# A minibinder on the strand edge of a DUF1444 family protein

The surface covered on the target, a DUF1444 family protein from Bacteroidota, centered on an exposed β-strand. On one side lay a loop carrying a phenylalanine among charged residues, and on the other a helix bearing aromatic and polar side chains.

Target sequence: MGLFKKLFGKSEAAPALTPIEKDKVLVYPMIKDARWRGTSRVVHYPFVTNGDSLELTIVFAQDAGDNFEYIMPADLENEAVKENFNKWKQNIDNYPFEIERSQTLDNRVIFASGNDHSSEKILSAAFLAEACKALNTDRIIISAPRRRCLMITSYHEDFPMLENFFYFHFVAFREEDYGNEVITEMVFVADANKVEYAVPLGFRMNLYEKDGQRKLVYSTMDELFDEKGQVNFQKIIEKNKIQVTLPPQLS

Starting minibinder, 63 residues: LKQIIEITKKDGEIHLILESKGGEIDDDVFKESVEDFIEKYEIEDPEKIRAYLNRVLDLHRKF

Predicted complex (target, then binder):
């Protein structure tokens, strides 16, 4: 699958044990599932809270060869490290990316993949503005199901395009063969300035294929269909959206 | 090679499981399964449900 292969990179290599210069190596934000075992020990901001349940956080990492080292609260007691850490917004703004259009999805979906922090470009207003411009829209739906996987389409797309977009979102979310870290099954809604909402989806499209056997598990509430059997995805988004919390540097 | 077509409804949620080799589902068997589902669950708007289930079949074959 051409699009599928472009979205996934290789597995992260085994950890390197070489110490890094925490006051010089660039710090990048990373979006993590709040159940990640490091959450309680690292510097983090809440990103998505559903009721009383913290679902997603933003943590901060430095590339350490074949692994990441995360900024700890004790690291910020060193003023040089703290000054370096405070550049994280500039760092993600400057992080290189390439916007590619999906030919399979009629050039109405853009993606950025293969780079360790490409999913976190959604925290860059400059990137969001470029994505909105590329899609000729004022509002976008963002799929970032796994590390290094980012797909974006217009909020205003028609039913067939949105159905295909969510199909590939669920495929990417369930793709375990490449070893990319899971981020979230939710999608995001943004304008050209910021991510505003996270959206738990009230439906599932799960396609499995192994040894030539194909299985589709599809479920949704019947009240969400129109008379043509089409799901109103914008209605689901508006019903389920959760306003995100952004770090002070992005608010 | 067997195909599996399971269509159920619980608490307003329609669950569809399609399983086949290469995505190949027999059209006549699928139609029969849809009509059995409509009858068993006393579906109030059969044309809407037929349209929905046929679109899901198209997804199963497309990808």
């Amino acid at each position: 699958m051409g699009l599928f292969k472009k979205l996934f990179g290789k597995s992260e290599a085994a950890p390197a044990l070489t110490p890094i210069e925490k006051d010089k190596v660039l710090v990048y934000p990373m979006i993590k599932d709040a159940r990640w075992r490091g959450t309680s020990r690292v510097v983090h901001y809440p990103f998505v809270t559903n009721g009383d349940s913290l679902e997603l956080t933003i943590v901060f990492a430095q590339d350490a060869g074949d692994n990441f080292e995360y900024i700890m609260p004790a690291d910020l007691e060193n003023e040089a490290v703290k000054e370096n850490f405070n550049k994280w917004k500039q760092n993600i703004d400057n992080y290189p990316f390439e916007i590619e259009r999906s030919q399979t999805l009629d050039n109405r979906v853009i993606f950025a993949s293969g780079n360790d922090h490409s999913s976190e470009k959604i925290l860059s207003a400059a990137f969001l503005a470029e994505a909105c411009k590329a899609l000729n829209t004022d509002r976008i739906i963002i799929s970032a199901p796994r590390r290094r996987c980012l797909m974006i389409t217009s909020y205003h797309e028609d039913f067939p395009m949105l159905e295909n977009f969510f199909y590939f979102h669920f495929v990417a979310f369930r793709e375990e063969d490449y070893g990319n870290e899971v981020i979230t099954e939710m999608v995001f809604v943004a304008d050209a300035n910021k991510v505003e909402y996270a959206v738990p989806l009230g439906f599932r499209m799960n396609l499995y294929e192994k040894d030539g056997q194909r299985k589709l598990v599809y479920s949704t509430m019947d009240e969400l269909f129109d008379e043509k059997g089409q799901v109103n995805f914008q209605k689901i988004i508006e019903k389920n959206k959760i306003q995100v919390t952004l770090p002070p540097q992005l608010s | 090679l067997k195909q599996i077509i399971e269509i159920t409804k619980k608490d307003g949620e329609i669950h569809l499981i399609l399983e086949s080799k290469g995505g190949e589902i027999d059209d006549d068997v699928f139609k029969e399964s849809v009509e059995d589902f409509i009858e068993k669950y006393e579906i109030e708007d059969p044309e809407k449900i037929r349209a929905y289930l046929n679109r899901v079949l198209d997804l199963h074959r497309k990808f």

The binder's second strand paired with the target's backbone from Arg214 to Thr220. Its second helix ran from the target's Phe225 loop across Tyr218 and Leu216, also reaching the target's helical residues Phe159 and Glu163.

All structures and outcomes here were predictions, with no experimental measurements behind them. Each variant was made from, and compared with, the best design so far, called the working design. Every change was in the binder.

## 1. p.Ala51Pro

With p.Ala51Pro, predicted affinity stayed about the same. Proline rested against the target's Lys228, as alanine had. Although proline often disturbs helices, this site in the second helix appeared to tolerate it. The starting sequence remained the working design.

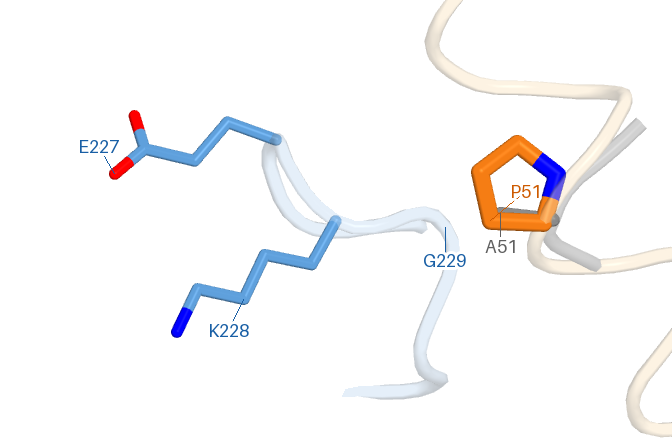
The p.Ala51Pro change, with the old side chain gray, the new one orange, and target Glu227, Lys228 and Gly229 blue. Only one of the repeated predictions is pictured each time, with dashes for its possible hydrogen bonds; the text goes by what most predictions agree on, which may be fewer bonds.

## 2. p.Ile14Val

The change p.Ile14Val was computed to be roughly neutral and was not kept. Valine preserved the second strand's backbone hydrogen bond with target Thr220 but, being shorter, lost isoleucine's packing against target Asp222 and Phe225. That packing apparently contributed little.

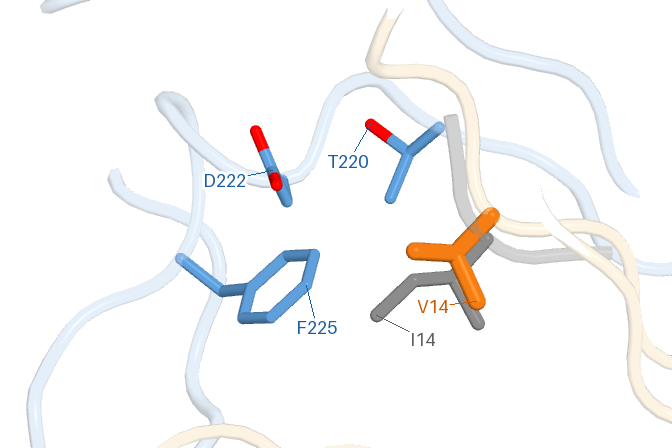
The p.Ile14Val change beside target Thr220, Asp222 and Phe225.

## 3. p.Lys9Arg/p.Lys48Tyr

Predicted affinity fell with p.Lys9Arg/p.Lys48Tyr, and the pair was discarded. In the binder's first strand, Lys9 had formed a salt bridge with target Asp222, while Lys48 in its second helix had lain against target Phe225, Asp226 and Glu227. The variant could not be placed reliably, so its contacts were unknown and neither change could be singled out.

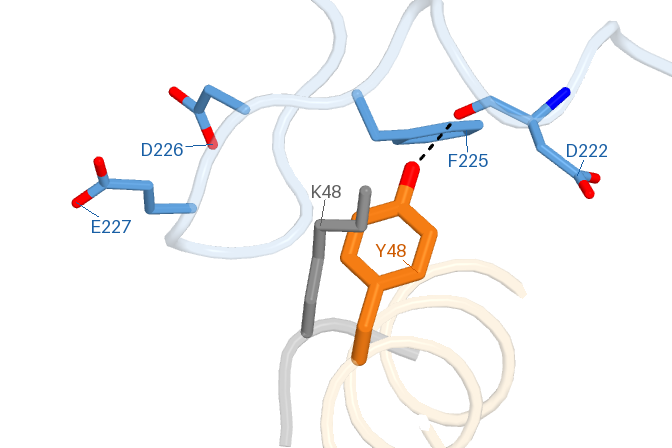
The p.Lys48Tyr change near target Asp222, Phe225, Asp226 and Glu227.

## 4. p.Arg55His

Predicted affinity rose sharply with p.Arg55His, which entered the working design. Arginine, in the second helix, had touched target Phe159 and Gln230 and formed a salt bridge with target Glu163. Histidine packed against Phe159 and Glu163 and hydrogen-bonded to the latter. Binder Lys48 also gained hydrogen bonds to the target backbone at Asp222 and Phe225. A compact polar ring may have seated the helix better than a long, flexible cation.

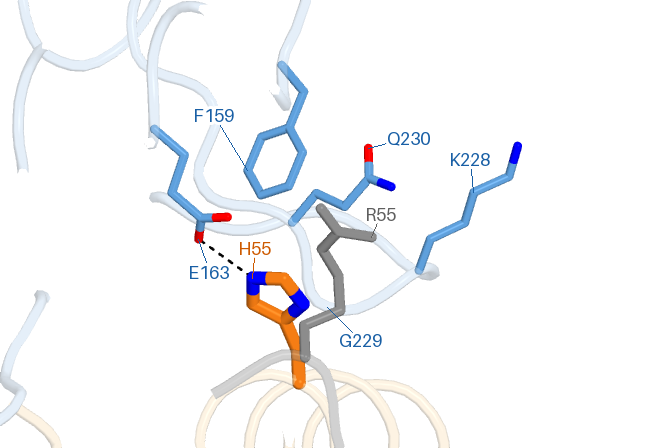
The p.Arg55His change among target Phe159, Glu163 and Gln230.

## 5. p.Val56Ile

The p.Val56Ile variant was less likely to bind, by the model, so valine stayed. Both side chains reached from the second helix to target Tyr218, but binder Lys21 lost its contact with target Gln213. The added bulk may have shifted a helix that already fitted closely.

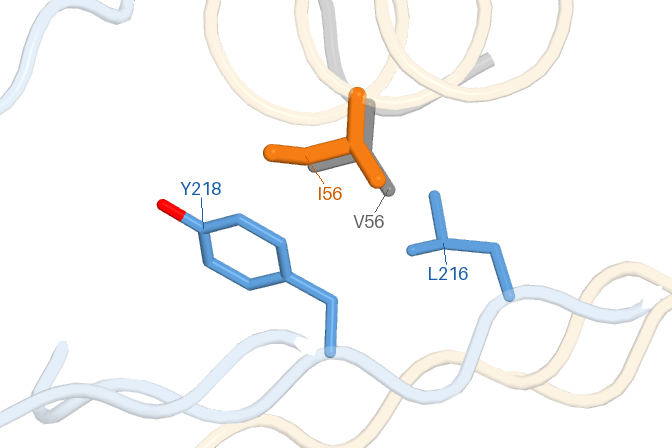
The p.Val56Ile change beside target Leu216 and Tyr218.

## 6. p.Asp11Leu/p.Lys48Gln

The pair p.Asp11Leu/p.Lys48Gln was computed to be strongly unfavorable and was dropped. Asp11, in a binder loop, had only grazed target Met221, whereas binder Lys48 had hydrogen-bonded to the backbone of target Asp222 and Phe225. No dependable binding geometry emerged. Removing a positive charge beside an acidic loop was a plausible cause, although leucine could also have upset the binder's own loop.

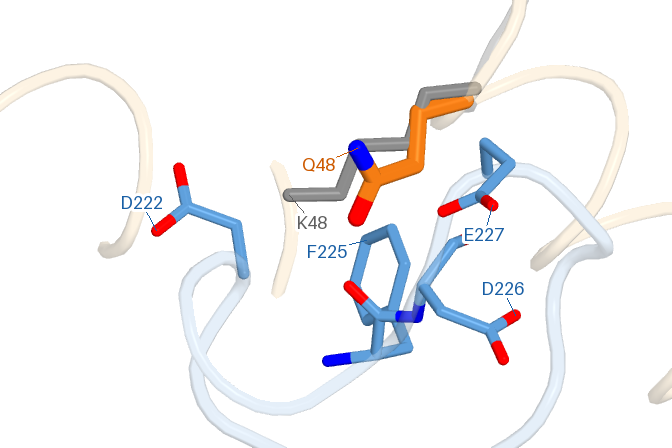
The p.Lys48Gln change, laid onto the earlier design's pose, near target Asp222, Phe225 and Asp226.

## 7. p.Glu19Pro/p.Lys48Ile

With p.Glu19Pro/p.Lys48Ile, predicted affinity fell steeply, and the working design stood. Binder Glu19 had hydrogen-bonded to target Gln213 and lain against target Lys215; the variant's placement was uncertain. Proline lacks the amide hydrogen used in strand pairing, and isoleucine cannot reproduce lysine's side-chain hydrogen bonds, so either change could have been responsible.

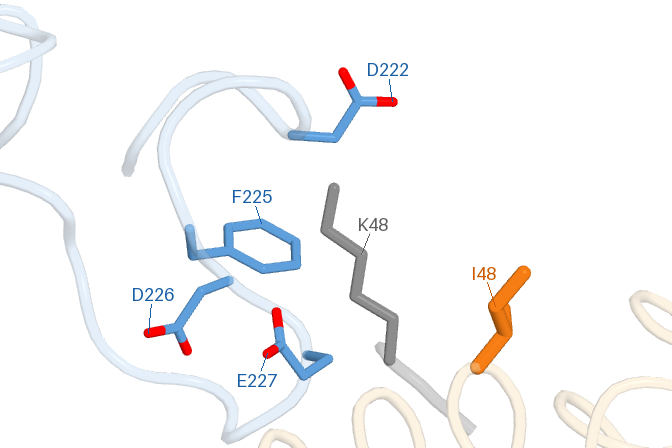
The p.Lys48Ile change, superimposed on the earlier design's pose, near target Asp222, Phe225 and Asp226.

## 8. p.His55Asn

The change p.His55Asn lowered predicted affinity, and histidine was retained. Asparagine hydrogen-bonded to the backbone of target Gly229 but gave up the contacts with target Phe159 and Glu163. Together with the arginine result, this suggested that polarity alone was insufficient and that the shape of the ring mattered.

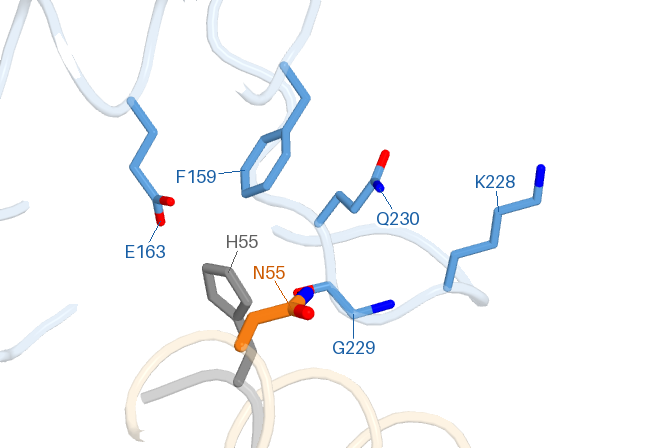
The p.His55Asn change among target Phe159, Glu163 and Gly229.

## 9. p.Glu13Arg/p.Lys48Tyr

By the model, p.Glu13Arg/p.Lys48Tyr was far less likely to bind, and it was set aside. Glu13, in the binder's second strand, had hydrogen-bonded to target Ser219 and touched target Met221. The variant reversed that charge and removed the Lys48 amine that had engaged the target loop. It yielded no trustworthy complex, and the two effects could not be separated.

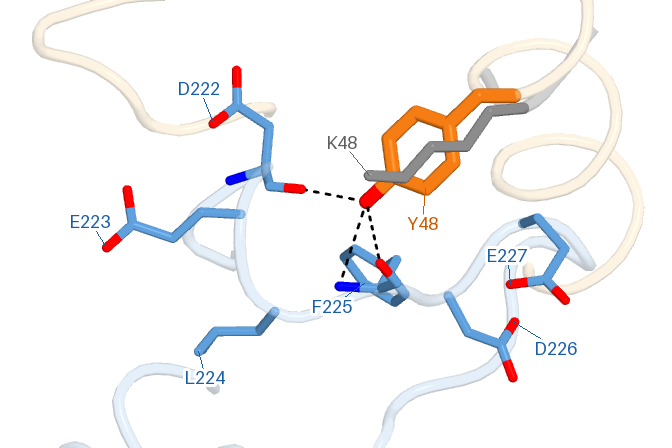
The p.Lys48Tyr change beside the target stretch from Asp222 to Glu227.

## 10. p.Val56Leu

The change p.Val56Leu was computed to be unfavorable and was not adopted. Leucine still met target Tyr218. Elsewhere, binder Leu18 gained packing against target Leu216, but binder Ile17 parted from target Lys215, and binder Glu19 and Lys21 lost interactions with target Gln213. As with isoleucine, extra volume here seemed to unsettle one end of the paired strands.

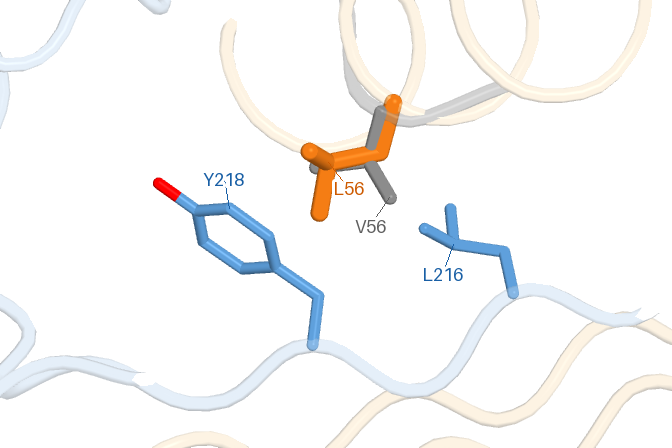
The p.Val56Leu change beside target Leu216 and Tyr218.

## 11. p.Leu16Phe

Predicted affinity fell with p.Leu16Phe, leaving the working design unchanged. This strand position kept its backbone hydrogen bond with target Tyr218, and the ring added no packing against the target. Binder Glu19 and Lys21 again lost interactions with target Gln213, suggesting that the larger side chain was accommodated at a cost elsewhere.

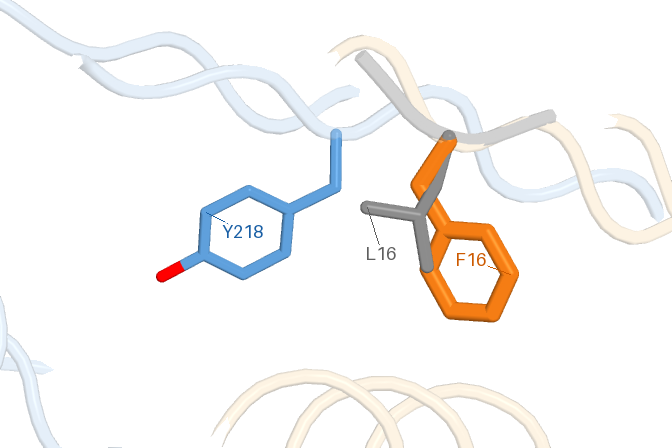
The p.Leu16Phe change next to target Tyr218.

## 12. p.Leu59Ile

The change p.Leu59Ile was computed to be favorable and was carried forward. From the second helix, isoleucine kept leucine's contacts with target Glu163 and Tyr218 and also reached target Leu216. Binder Leu18 gained contact with that same leucine, and binder Phe63 with target Asn164. Moving the branch point, with no added volume, probably improved the fit over this nonpolar patch.

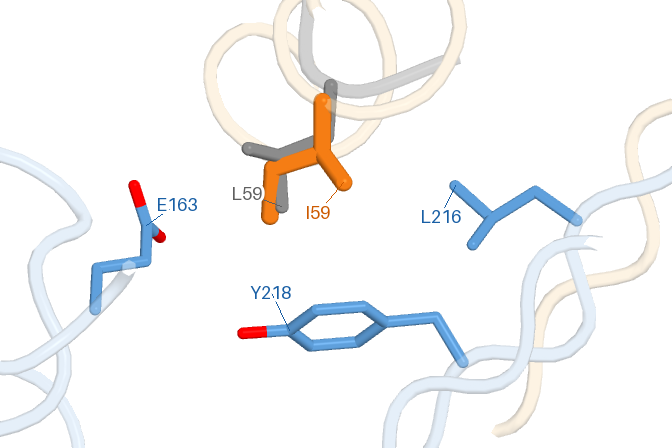
The p.Leu59Ile change among target Glu163, Leu216 and Tyr218.

## 13. p.Ile17Leu/p.Phe63Leu

A large fall in predicted affinity followed p.Ile17Leu/p.Phe63Leu, and neither change was kept. Binder Ile17 had leaned on target Lys215, while the binder's terminal Phe63 had packed against target Asn164 and Tyr167. The model found no convincing arrangement for the variant. Loss of aromatic packing, loss of a strand-favoring β-branched residue, or both could have been the cause.

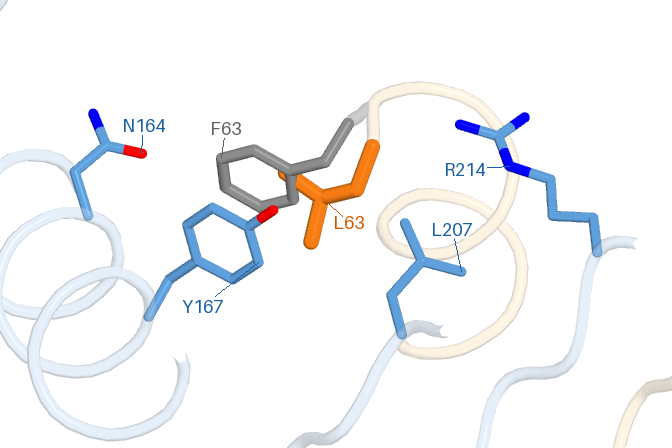
The p.Phe63Leu change among target Asn164, Tyr167, Leu207 and Arg214.

## 14. p.Leu16Val/p.Tyr52Phe

The p.Leu16Val/p.Tyr52Phe variant was more likely to bind, by the model, and became the working design. Valine kept the backbone hydrogen bond with target Tyr218. In the second helix, phenylalanine covered target Tyr218, Thr220, Phe225 and Gly229, just as tyrosine had. The contacts therefore did not explain the gain. Valine suits strands, and phenylalanine has no hydroxyl to desolvate, but neither change was tested alone.

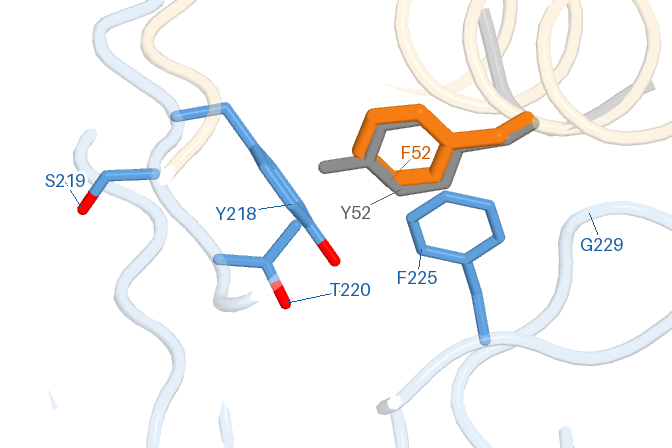
The p.Tyr52Phe change among target Tyr218, Thr220, Phe225 and Gly229.

## 15. p.Glu13Asp/p.Val56Ala

Together, p.Glu13Asp/p.Val56Ala reduced predicted affinity and were rejected. The shorter aspartate touched target Thr220 in place of Ser219 and Met221. Alanine still contacted target Tyr218, but binder Ile59 lost its packing against target Glu163. Either shortening might have loosened the fit.

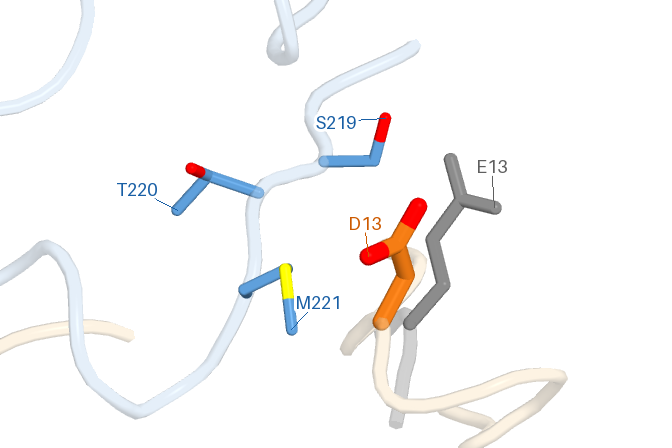
The p.Glu13Asp change beside target Ser219, Thr220 and Met221.

## 16. p.Ile59Lys

The change p.Ile59Lys was computed to be unfavorable, so isoleucine remained. Lysine formed a salt bridge with target Glu163 but no longer touched target Leu216 or Tyr218, and binder Leu18 also lost its packing against Leu216. The new charge pair apparently could not repay the lost nonpolar contact.

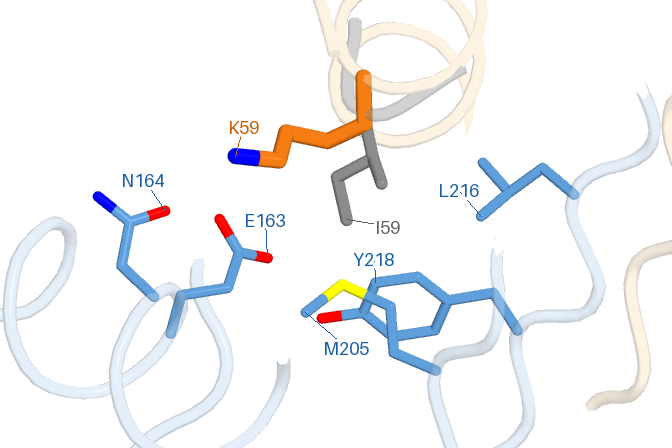
The p.Ile59Lys change among target Glu163, Leu216 and Tyr218.

## 17. p.Glu19Tyr

Predicted affinity was essentially unchanged by p.Glu19Tyr, and the working design kept glutamate. Tyrosine preserved both hydrogen bonding and packing with target Gln213 while losing contact with target Lys215. A negative charge thus seemed dispensable at this strand position.

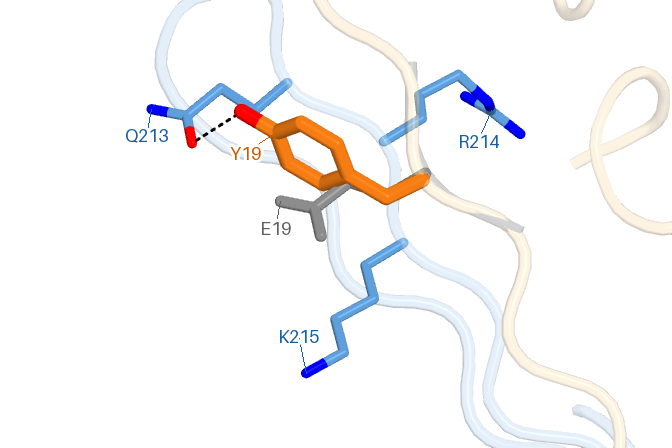
The p.Glu19Tyr change beside target Gln213, Arg214 and Lys215.

## 18. p.Leu18Asp

The model made p.Leu18Asp far less likely to bind, and leucine was retained. Binder Leu18 had engaged target Leu216 through both backbone hydrogen bonding and side-chain packing. The variant had no reliable position on the target. Aspartate, a poor strand former, probably also brought a charge into a nonpolar environment.

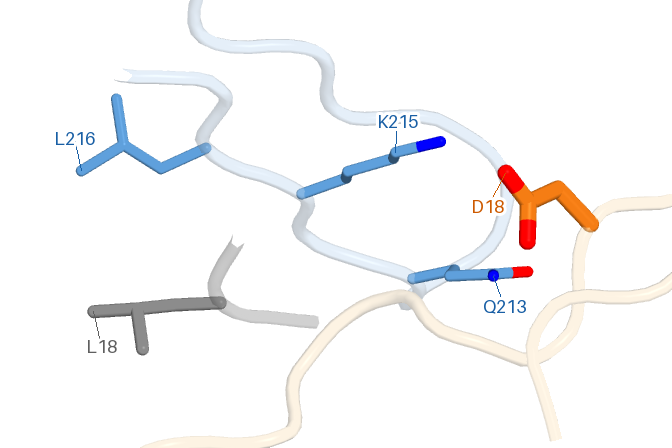
The p.Leu18Asp change, laid onto the earlier design's pose, near target Gln213, Lys215 and Leu216.

## The final design and the target's preferences

The best design overall was variant 14, carrying p.Leu16Val/p.Tyr52Phe/p.Arg55His/p.Leu59Ile. Its predicted affinity was far above that of the start, and its interface was modelled with confidence.

Final sequence: LKQIIEITKKDGEIHVILESKGGEIDDDVFKESVEDFIEKYEIEDPEKIRAFLNHVLDIHRKF

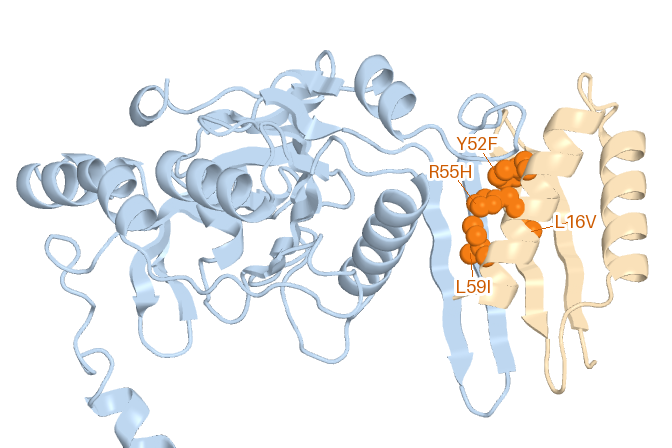
The whole final complex, with the target pale blue, the binder pale orange, and side chains that differ from the start as orange spheres.

The predictions favored a binder strand whose residues 14, 16, 18 and 20 paired by backbone with target Thr220, Tyr218, Leu216 and Arg214. Position 18 was best left nonpolar, whereas position 14 accepted valine and position 19 tyrosine.

On the binder's helix, they favored histidine at 55 against target Phe159 and Glu163, valine at 56 against target Tyr218, and isoleucine at 59 spanning target Leu216 and Tyr218. Phenylalanine at binder position 52 was favored jointly with valine at 16. Keeping binder Lys48 beside the acidic loop and binder Phe63 beside target Tyr167 also appeared prudent, although neither was changed alone.

By the model, the things to avoid in the binder were extra bulk at 16 or 56, an acid at 18, and exchanging nonpolar packing at 59 for a salt bridge. Proline within the pairing strand was also suspect, on the weaker evidence of a double change.